The starting design is an antibody Fv of 227 residues, and it has no reliably predicted position on its target, a DUF4377 domain-containing protein from Bacteroidota. Every structure and binding outcome here comes from computation, not measurement.

Target sequence: MKTLITLFTLLSFVFVKDQETLSIKATFFGHEEGFYYFTDFNDNSFFFEGVEAAAKEKFDLTKKSFIGKKFNITYKIETTKGEYGEEYYASIIVDLVMLE

Starting design: VH: EVQLVESGGGLVQPGGSLRLSCEASEINISKYIMNWVRQAPGKGLEWVSIIKGKSRTSYADSVKGRFTISRDNSKNTMYLQMNSLRAEDTAVYYCARLGKSPAFDFWGQGTLVTVSS VL: QSVLTQPPSVSAAPGQKVTISCSGSSSDFRYGVFSWYQQLPGTAPKLLIYDNNKRPSGIPDRFSGSKSGTSATLGITGLQTGDEADYYCGTGLVGVMTYVFGGGTKLTVL

Co-folded model of the target and the binder:
């Protein structure tokens, strides 16, 4: 299985604090190969590469029963390593609140 | 040599439909992220649509609900179904591969779609 | 909305240096990985720079790229008449299945 991985070289100490989080409201579209797919209310497709333990305990998005459910998604962008050791930016879910 | 060859362009009236094809040779498109990019006459490049894997797709706002990207891996071919065409959809349509660093490293020669009364 | 802005045109004489800017409209581009494309008249675009500052095989080192914050810059030294083309920057957005091109810059070599 080949994963397209964005190569992003961090040339310096990019200080990204964990408290720098972003938020979107979106409908869960499914989980495939470690990616969590959502579509926001403007029909933009988002994907996340990870879910932190606290959010995973609230909602296990590997379950198909959540497909079609709407969430307020809190996430962070962090530097991570790909399959071949390359560095890139990834979006990681830190919290989920199901909407209605 | 790797080739991406678009076909299916032509003249169509507003509200009409066309289906574009992108046939690949010397690469197996099932292993790559494939895209449509368009360029209106005398204008810049505009990203249109992306397909990742078998069914993960996304579209530019200007075409959402009207265009559908798909691929048939047994024919090594990607498609763009264009419905409810408008004058502003007039453009050269390129198929392009999104390479390892997310950059378009292979392009077809393009196929012209003209939407005119 | 997420827009990449380039100057519409730039010009310089043969042998000179030119730079082409690509400015992101929002913080969404902070994590962008920029590419540059050259489009010679009547041809399809060609990848010129990827991963902000890397050249594909066959691209001479007089082409260079850099990124600062939400902006990217293409540098061309030793200008040749064959460099006369349209140049586009582009990037994806992290976690979004999309791609954004700049508006393009026409380079004229006088």
């Amino acid at each position: 299985m080949k994963t397209l991985i964005t190569l992003f070289t961090l040339l310096s100490f990019v200080f990204v604090k964990d408290q720098e989080t972003l938020s979107i409201k979106a409908t869960f579209f499914g989980h495939e190969e470690g990616f969590y797919y959502f579509t926001d209310f403007n029909d933009n497709s988002f994907f996340f590469e990870g879910v932190e333990a606290a959010a995973k305990e609230k909602f296990d998005l590997t379950k198909k029963s959540f497909i079609g459910k709407k969430f307020n998604i809190t996430y962070k962008i962090e530097t991570t390593k790909g399959e071949y050791g390359e560095e890139y930016y990834a979006s990681i879910i830190v919290d989920l609140v199901m909407l209605e | 040599e790797v080739q991406l060859v678009e076909s299916g362009g032509g003249l169509v009236q507003p509200g009409g439909s066309l289906r574009l094809s992108c046939e690949a040779s010397e690469i197996n498109i099932s292993k790559y992220i494939m895209n449509w990019v368009r360029q209106a006459p005398g204008k810049g490049l505009e990203w249109v649509s992306i397909i990742k894997g078998k069914s993960r797709t996304s579209y530019a706002d200007s075409v959402k609900g009207r265009f559908t990207i798909s691929r048939d891996n047994s024919k090594n071919t990607m498609y763009l179904q264009m419905n409810s065409l408008r004058a502003e959809d007039t453009a050269v349509y390129y198929c392009a591969r999104l390479g390892k660093s997310p950059a378009f490293d292979f392009w077809g020669q393009g196929t012209l779609v003209t939407v005119s009364s | 909305q997420s827009v990449l802005t380039q100057p519409p045109s730039v010009s310089a004489a043969p042998g000179q240096k030119v730079t082409i800017s690509c400015s992101g409209s929002s913080s969404d581009f902070r994590y962008g990985v920029f590419s540059w494309y050259q489009q010679l008249p009547g041809t399809a675009p060609k990848l010129l720079i990827y991963d902000n500052n890397k050249r594909p095989s066959g691209i001479p080192d007089r082409f260079s790229g850099s990124k600062s914050g939400t902006s990217a810059t293409l540098g061309i030294t030793g200008l040749q008449t064959g460099d006369e083309a349209d140049y586009y920057c582009g990037t994806g957005l992290v976690g979004v299945m999309t791609y954004v091109f700049g508006g393009g810059t026409k380079l004229t070599v006088l």

HC and LC mark the binder's heavy and light chains. Numbering runs sequentially along each chain rather than following an antibody scheme.

## Trial 1: LC V96D

LC V96D is predicted to weaken binding. It replaces a hydrophobic side chain in CDR-L3 with a charged one. Neither version settles convincingly on the target, so contacts cannot explain the loss. LC Val96 stays.

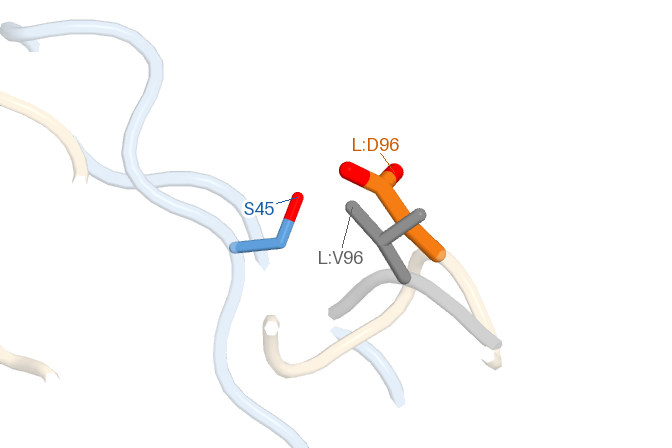
LC V96D near target Ser45, with the old binder overlaid on the new pose, the old side chain gray, the new one orange and target residues blue. In every panel, a dashed line is a polar contact in that particular model; the text goes by what most predictions agree on, which may be fewer bonds.

## Trial 2: HC K52M

Incorporating HC K52M is expected to boost affinity. A defined pose appears, with HC Met52 in CDR-H2 resting against target Phe35, Tyr37 and Phe47. This aromatic cluster probably suits a flexible, nonpolar side chain better than lysine, whose charge is costly to bury. The change is carried forward.

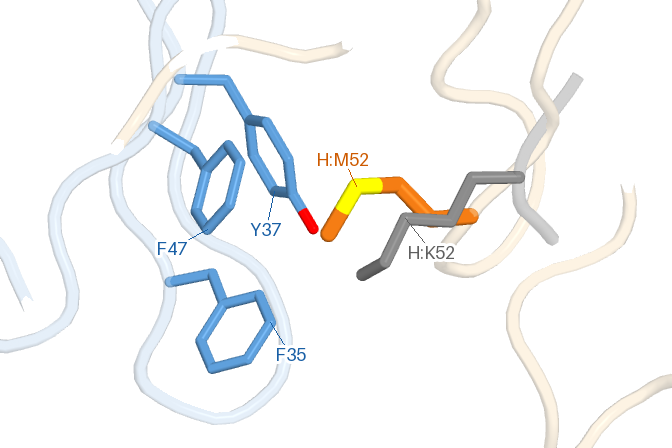
HC K52M with target Phe35, Tyr37 and Phe47.

## Trial 3: HC R56Y

The calculations indicate that HC R56Y favors complex formation. In CDR-H2, the arginine forms a salt bridge with target Glu32, hydrogen-bonds to the Phe29 backbone and leans on Tyr37. Tyrosine instead lies across target Phe29, Gly30, Glu32 and Tyr37, while HC Lys54 loses its packing against Glu32. Broad coverage by a flat ring seems to outweigh the lost polar bonds. The change is kept.

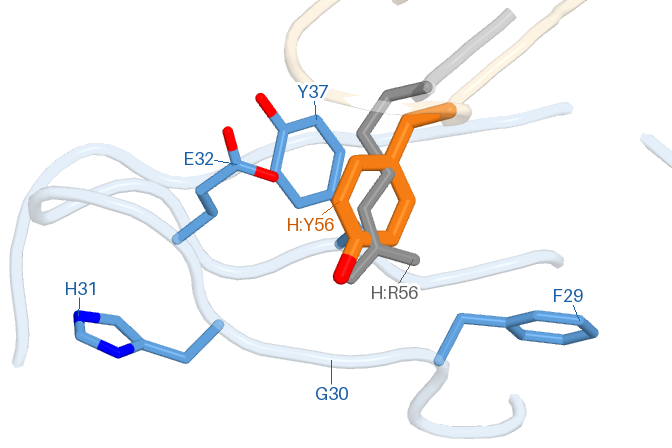
HC R56Y with target Phe29, Gly30, Glu32 and Tyr37.

## Trial 4: HC S58I

Once HC S58I is made, the binder is predicted to grip far more loosely than the best design so far. The CDR-H2 serine only grazes target Ser45, yet with isoleucine no dependable pose remains. A bulky, branched side chain may fit poorly here. HC Ser58 stays.

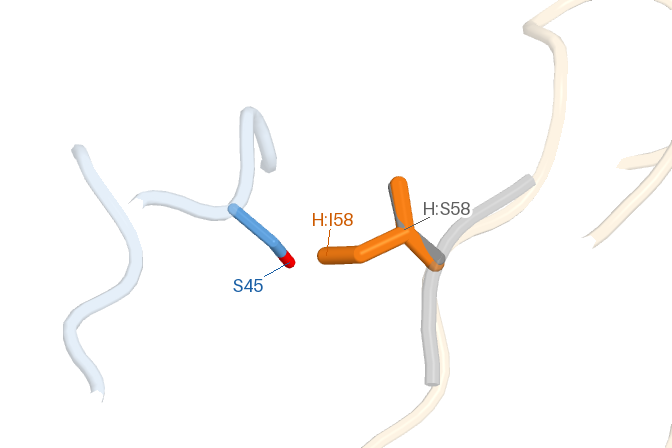
HC S58I, overlaid on the earlier pose, near target Ser45.

## Trial 5: HC K54R

HC K54R leaves predicted binding about unchanged. Either residue at this CDR-H2 position hydrogen-bonds to target Glu32 through its own backbone, which may be why exchanging basic side chains matters little. HC Lys54 is retained.

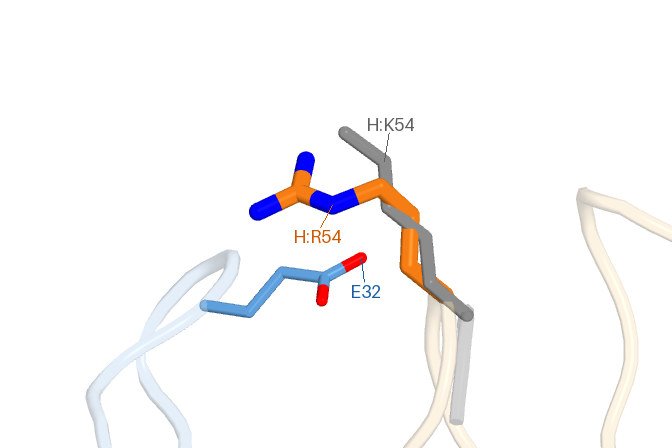
HC K54R with target Glu32.

## Trial 6: HC S58G + LC V94R

Incorporating HC S58G + LC V94R is expected to reduce affinity sharply. Beforehand, HC Ser58 brushes target Ser45, and LC Val94 in CDR-L3 nestles against target Ile77, Tyr89 and Ala90. Afterward the binder cannot be placed reliably. Arginine may disrupt that hydrophobic patch and glycine may loosen CDR-H2, but their effects cannot be separated. Neither is kept.

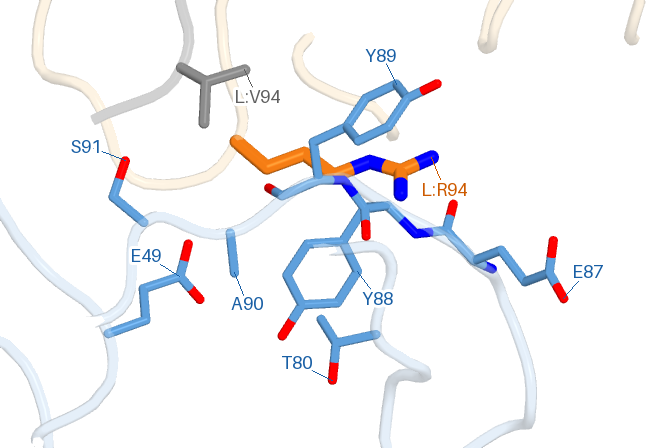
LC V94R, overlaid on the earlier pose, near target Tyr88, Tyr89 and Ala90.

## Trial 7: LC G95A

The calculations indicate that LC G95A disfavors complex formation. This CDR-L3 position keeps its backbone-to-backbone hydrogen bond with target Phe47, but the binder shifts and HC Met52 loses its packing against target Phe35. The loop may need glycine's small size or conformational freedom to sit against the target strand. LC Gly95 stays.

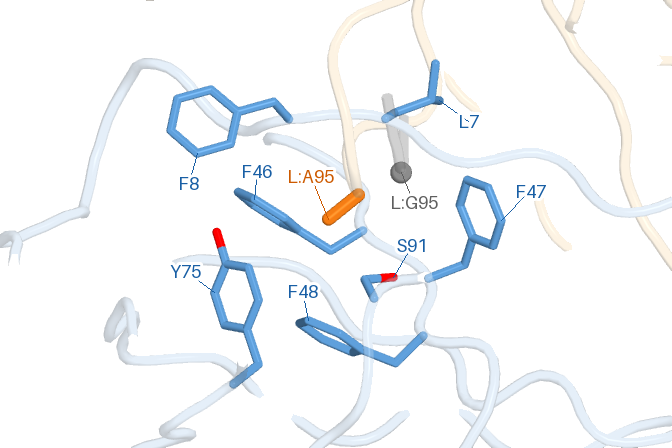
LC G95A with target Phe46, Phe47 and Phe48.

## Trial 8: HC G53R + HC S58L

With HC G53R + HC S58L, the modelled grip is much looser than that of the best design so far. In CDR-H2, HC Gly53 lightly contacts target Glu32 and Tyr37, as HC Ser58 does Ser45. Enlarging both leaves no trustworthy pose. Crowding is plausible, though neither change can be blamed alone. Both are dropped.

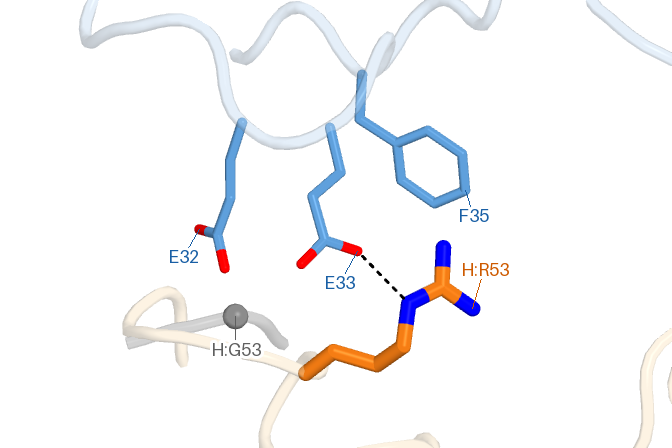
HC G53R with target Glu32, Glu33 and Phe35.

## Trial 9: HC Y56L

HC Y56L greatly weakens predicted binding. Tyrosine covers target Phe29, Gly30, Glu32 and Tyr37, whereas the leucine variant finds no clear placement. Hydrophobicity alone apparently cannot replace the ring's shape and reach. HC Tyr56 stays.

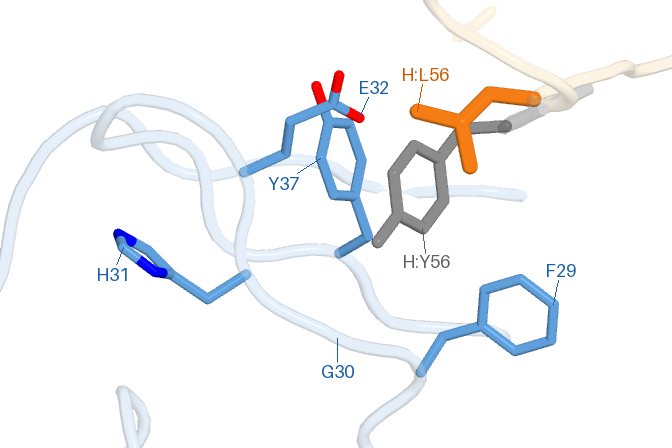
HC Y56L with target Phe29, Gly30, Glu32 and Tyr37.

## Trial 10: LC G95D

Incorporating LC G95D is expected to reduce affinity severely. Glycine pairs with the backbone of target Phe47, but with aspartate the pose becomes uncertain. As with alanine, there may be little room for a side chain, and burying a charge would add to the cost. The change is discarded.

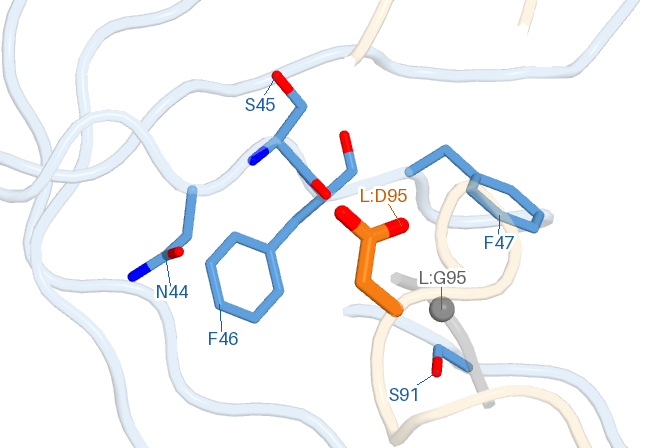
LC G95D, overlaid on the earlier pose, near target Ser45, Phe46 and Phe47.

## Trial 11: HC Y56Q

The calculations indicate that HC Y56Q disfavors complex formation. The binder shifts, and glutamine keeps the contact with target Tyr37 but not those with Phe29, Gly30 and Glu32. It has length, but probably offers too little flat surface. The tyrosine is retained.

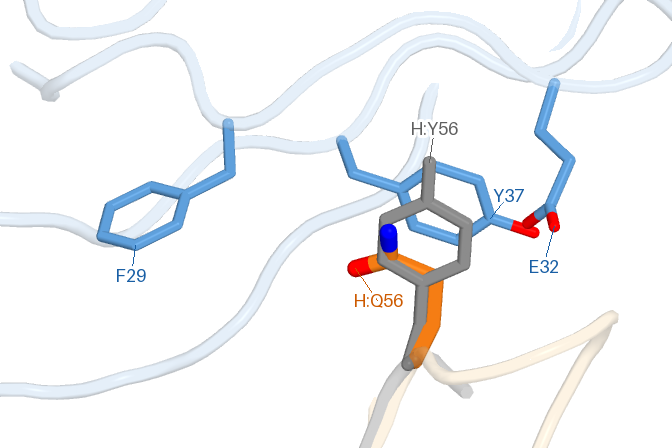
HC Y56Q near target Phe29, Glu32 and Tyr37, with the old binder overlaid on the new pose.

## Trial 12: HC Y56V

Once HC Y56V is made, the binder is predicted to hold far more loosely than the best design so far. No convincing pose survives. Short, branched valine is probably unable to span target Phe29, Gly30, Glu32 and Tyr37 as tyrosine does. The change is dropped.

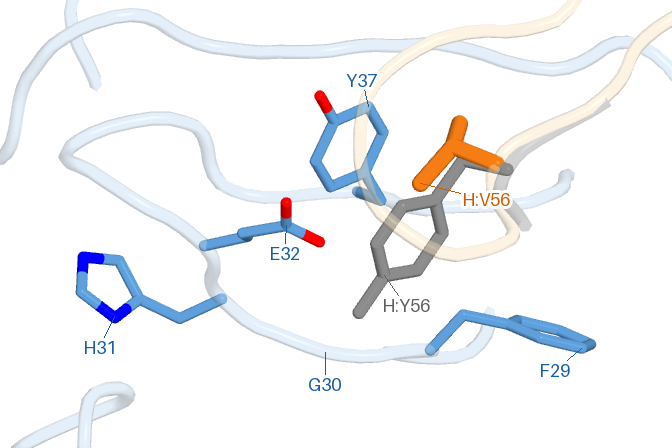
HC Y56V, overlaid on the earlier pose, near target Phe29, Gly30, Glu32 and Tyr37.

## Trial 13: HC Y56S

HC Y56S is computed to weaken binding greatly. Of tyrosine's partners, serine retains only target Tyr37. HC Lys54 gains packing against target Glu32, and HC Thr57 a backbone hydrogen bond to target Ser45, but these apparently cannot make up for the missing ring. HC Tyr56 stays.

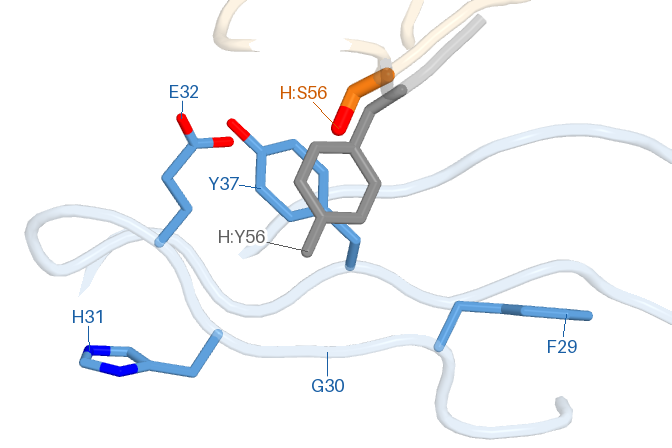
HC Y56S with target Phe29, Gly30, Glu32 and Tyr37.

## Trial 14: LC D51N

Incorporating LC D51N is expected to boost affinity. The CDR-L2 aspartate skims target Glu87, while asparagine lightly meets both Glu86 and Glu87. With so little direct contact, the likely benefit is relief of charge repulsion by a neutral side chain of similar size. The change is carried forward.

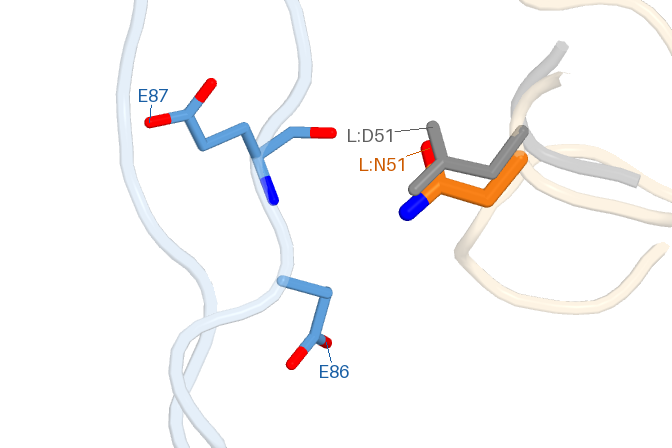
LC D51N with target Glu86 and Glu87.

## Trial 15: LC N51Y + LC M97Q

The calculations indicate that LC N51Y + LC M97Q strongly disfavors complex formation. Beforehand, LC Asn51 borders target Glu86 and Glu87, while LC Met97 in CDR-L3 lies against target Tyr37, Ser45 and Phe47 and pairs backbones with Ser45. The variant has no reliable pose. Tyrosine may be too bulky, glutamine too polar, or both. Neither is kept.

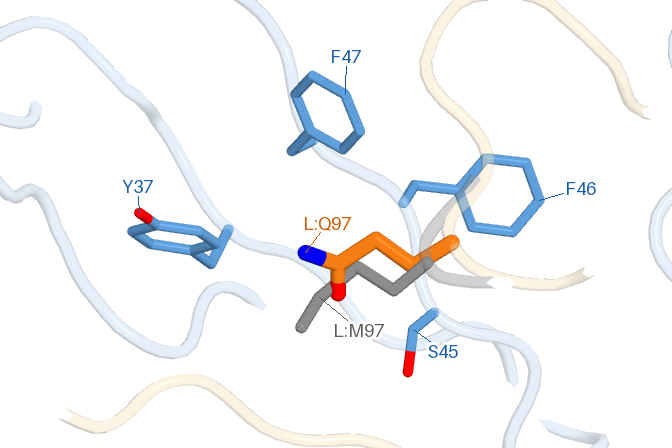
LC M97Q with target Tyr37, Ser45, Phe46 and Phe47.

## Trial 16: HC S55D + HC S101H

With HC S55D + HC S101H, the binder is predicted to grip more tightly than the best design so far. Neither serine contacts the target consistently, nor does the new HC Asp55 in CDR-H2. HC His101 in CDR-H3 just reaches target Glu86 and Tyr88. Such light contacts do not clearly explain the gain, and neither change can take sole credit. Both are carried forward.

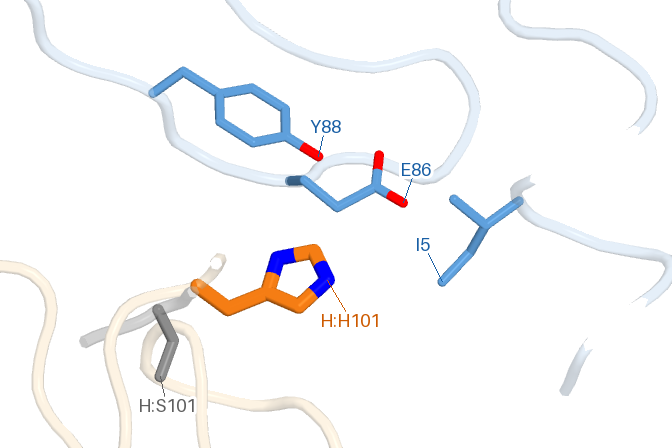
HC S101H with target Ile5, Glu86 and Tyr88.

## Trial 17: LC Y31L

LC Y31L leaves predicted binding about the same. The CDR-L1 tyrosine rests on target Ile77 and Tyr89, whereas leucine, in a shifted pose, only grazes target Leu22. HC Lys64 trades its hydrogen bond to the backbone of target Asp43 for a salt bridge with that residue. HC Lys100 gains packing against target Tyr88, and HC Thr57 loses the bond to target Ser45 that it makes in the best design so far. Gains and losses may roughly cancel. LC Tyr31 stays.

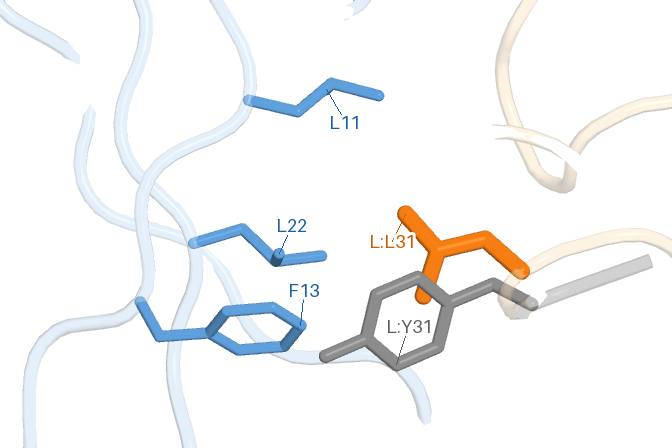
LC Y31L near target Leu11, Phe13 and Leu22, with the old binder overlaid on the new pose.

## The resulting design

The best design overall carries HC K52M + HC S55D + HC R56Y + HC S101H + LC D51N. It is predicted to bind far better than the start, with a confidently modelled interface.

Final design: VH: EVQLVESGGGLVQPGGSLRLSCEASEINISKYIMNWVRQAPGKGLEWVSIIMGKDYTSYADSVKGRFTISRDNSKNTMYLQMNSLRAEDTAVYYCARLGKHPAFDFWGQGTLVTVSS VL: QSVLTQPPSVSAAPGQKVTISCSGSSSDFRYGVFSWYQQLPGTAPKLLIYNNNKRPSGIPDRFSGSKSGTSATLGITGLQTGDEADYYCGTGLVGVMTYVFGGGTKLTVL

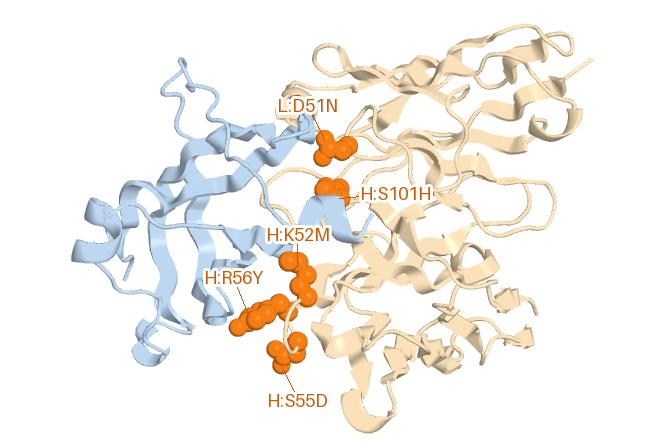
The whole final complex, with the target pale blue, the binder pale orange and side chains that differ from the start as orange spheres.

## What this target wants

The predictions favor a binder that covers the target's aromatic strands with CDR-H2 and CDR-L3. Flexible, nonpolar HC Met52 and LC Met97 share target Tyr37 and Phe47. HC position 56 favors a broad ring over target Phe29, Gly30, Glu32 and Tyr37: tyrosine outperforms arginine, leucine, glutamine, valine and serine, though other aromatics are untested. LC Gly95 and LC Met97 pair backbones with target Phe47 and Ser45, and between them LC Val96 meets target Phe46.

A second hydrophobic patch, around target Ile77 and Tyr89, takes LC Val94, LC Val33 and LC Tyr31, the last replaceable by leucine. Beside target Glu86 and Glu87, the predictions favor compact, neutral LC Asn51, which in the final model lies against the former and hydrogen-bonds to the latter's backbone. Polar contacts complete the interface, including LC Arg30 with target Glu20, LC Lys54 with target Tyr84 and HC Lys64 with target Asp43.

The predictions argue against lysine at HC 52, aspartate at LC 51 or LC 96, adding a side chain at LC 95, and losing the ring at HC 56. HC Ser58 is best left alone, although only isoleucine is tested there in isolation. Keeping HC Gly53 small and LC Val94 and LC Met97 nonpolar also looks prudent, but that advice rests on paired changes.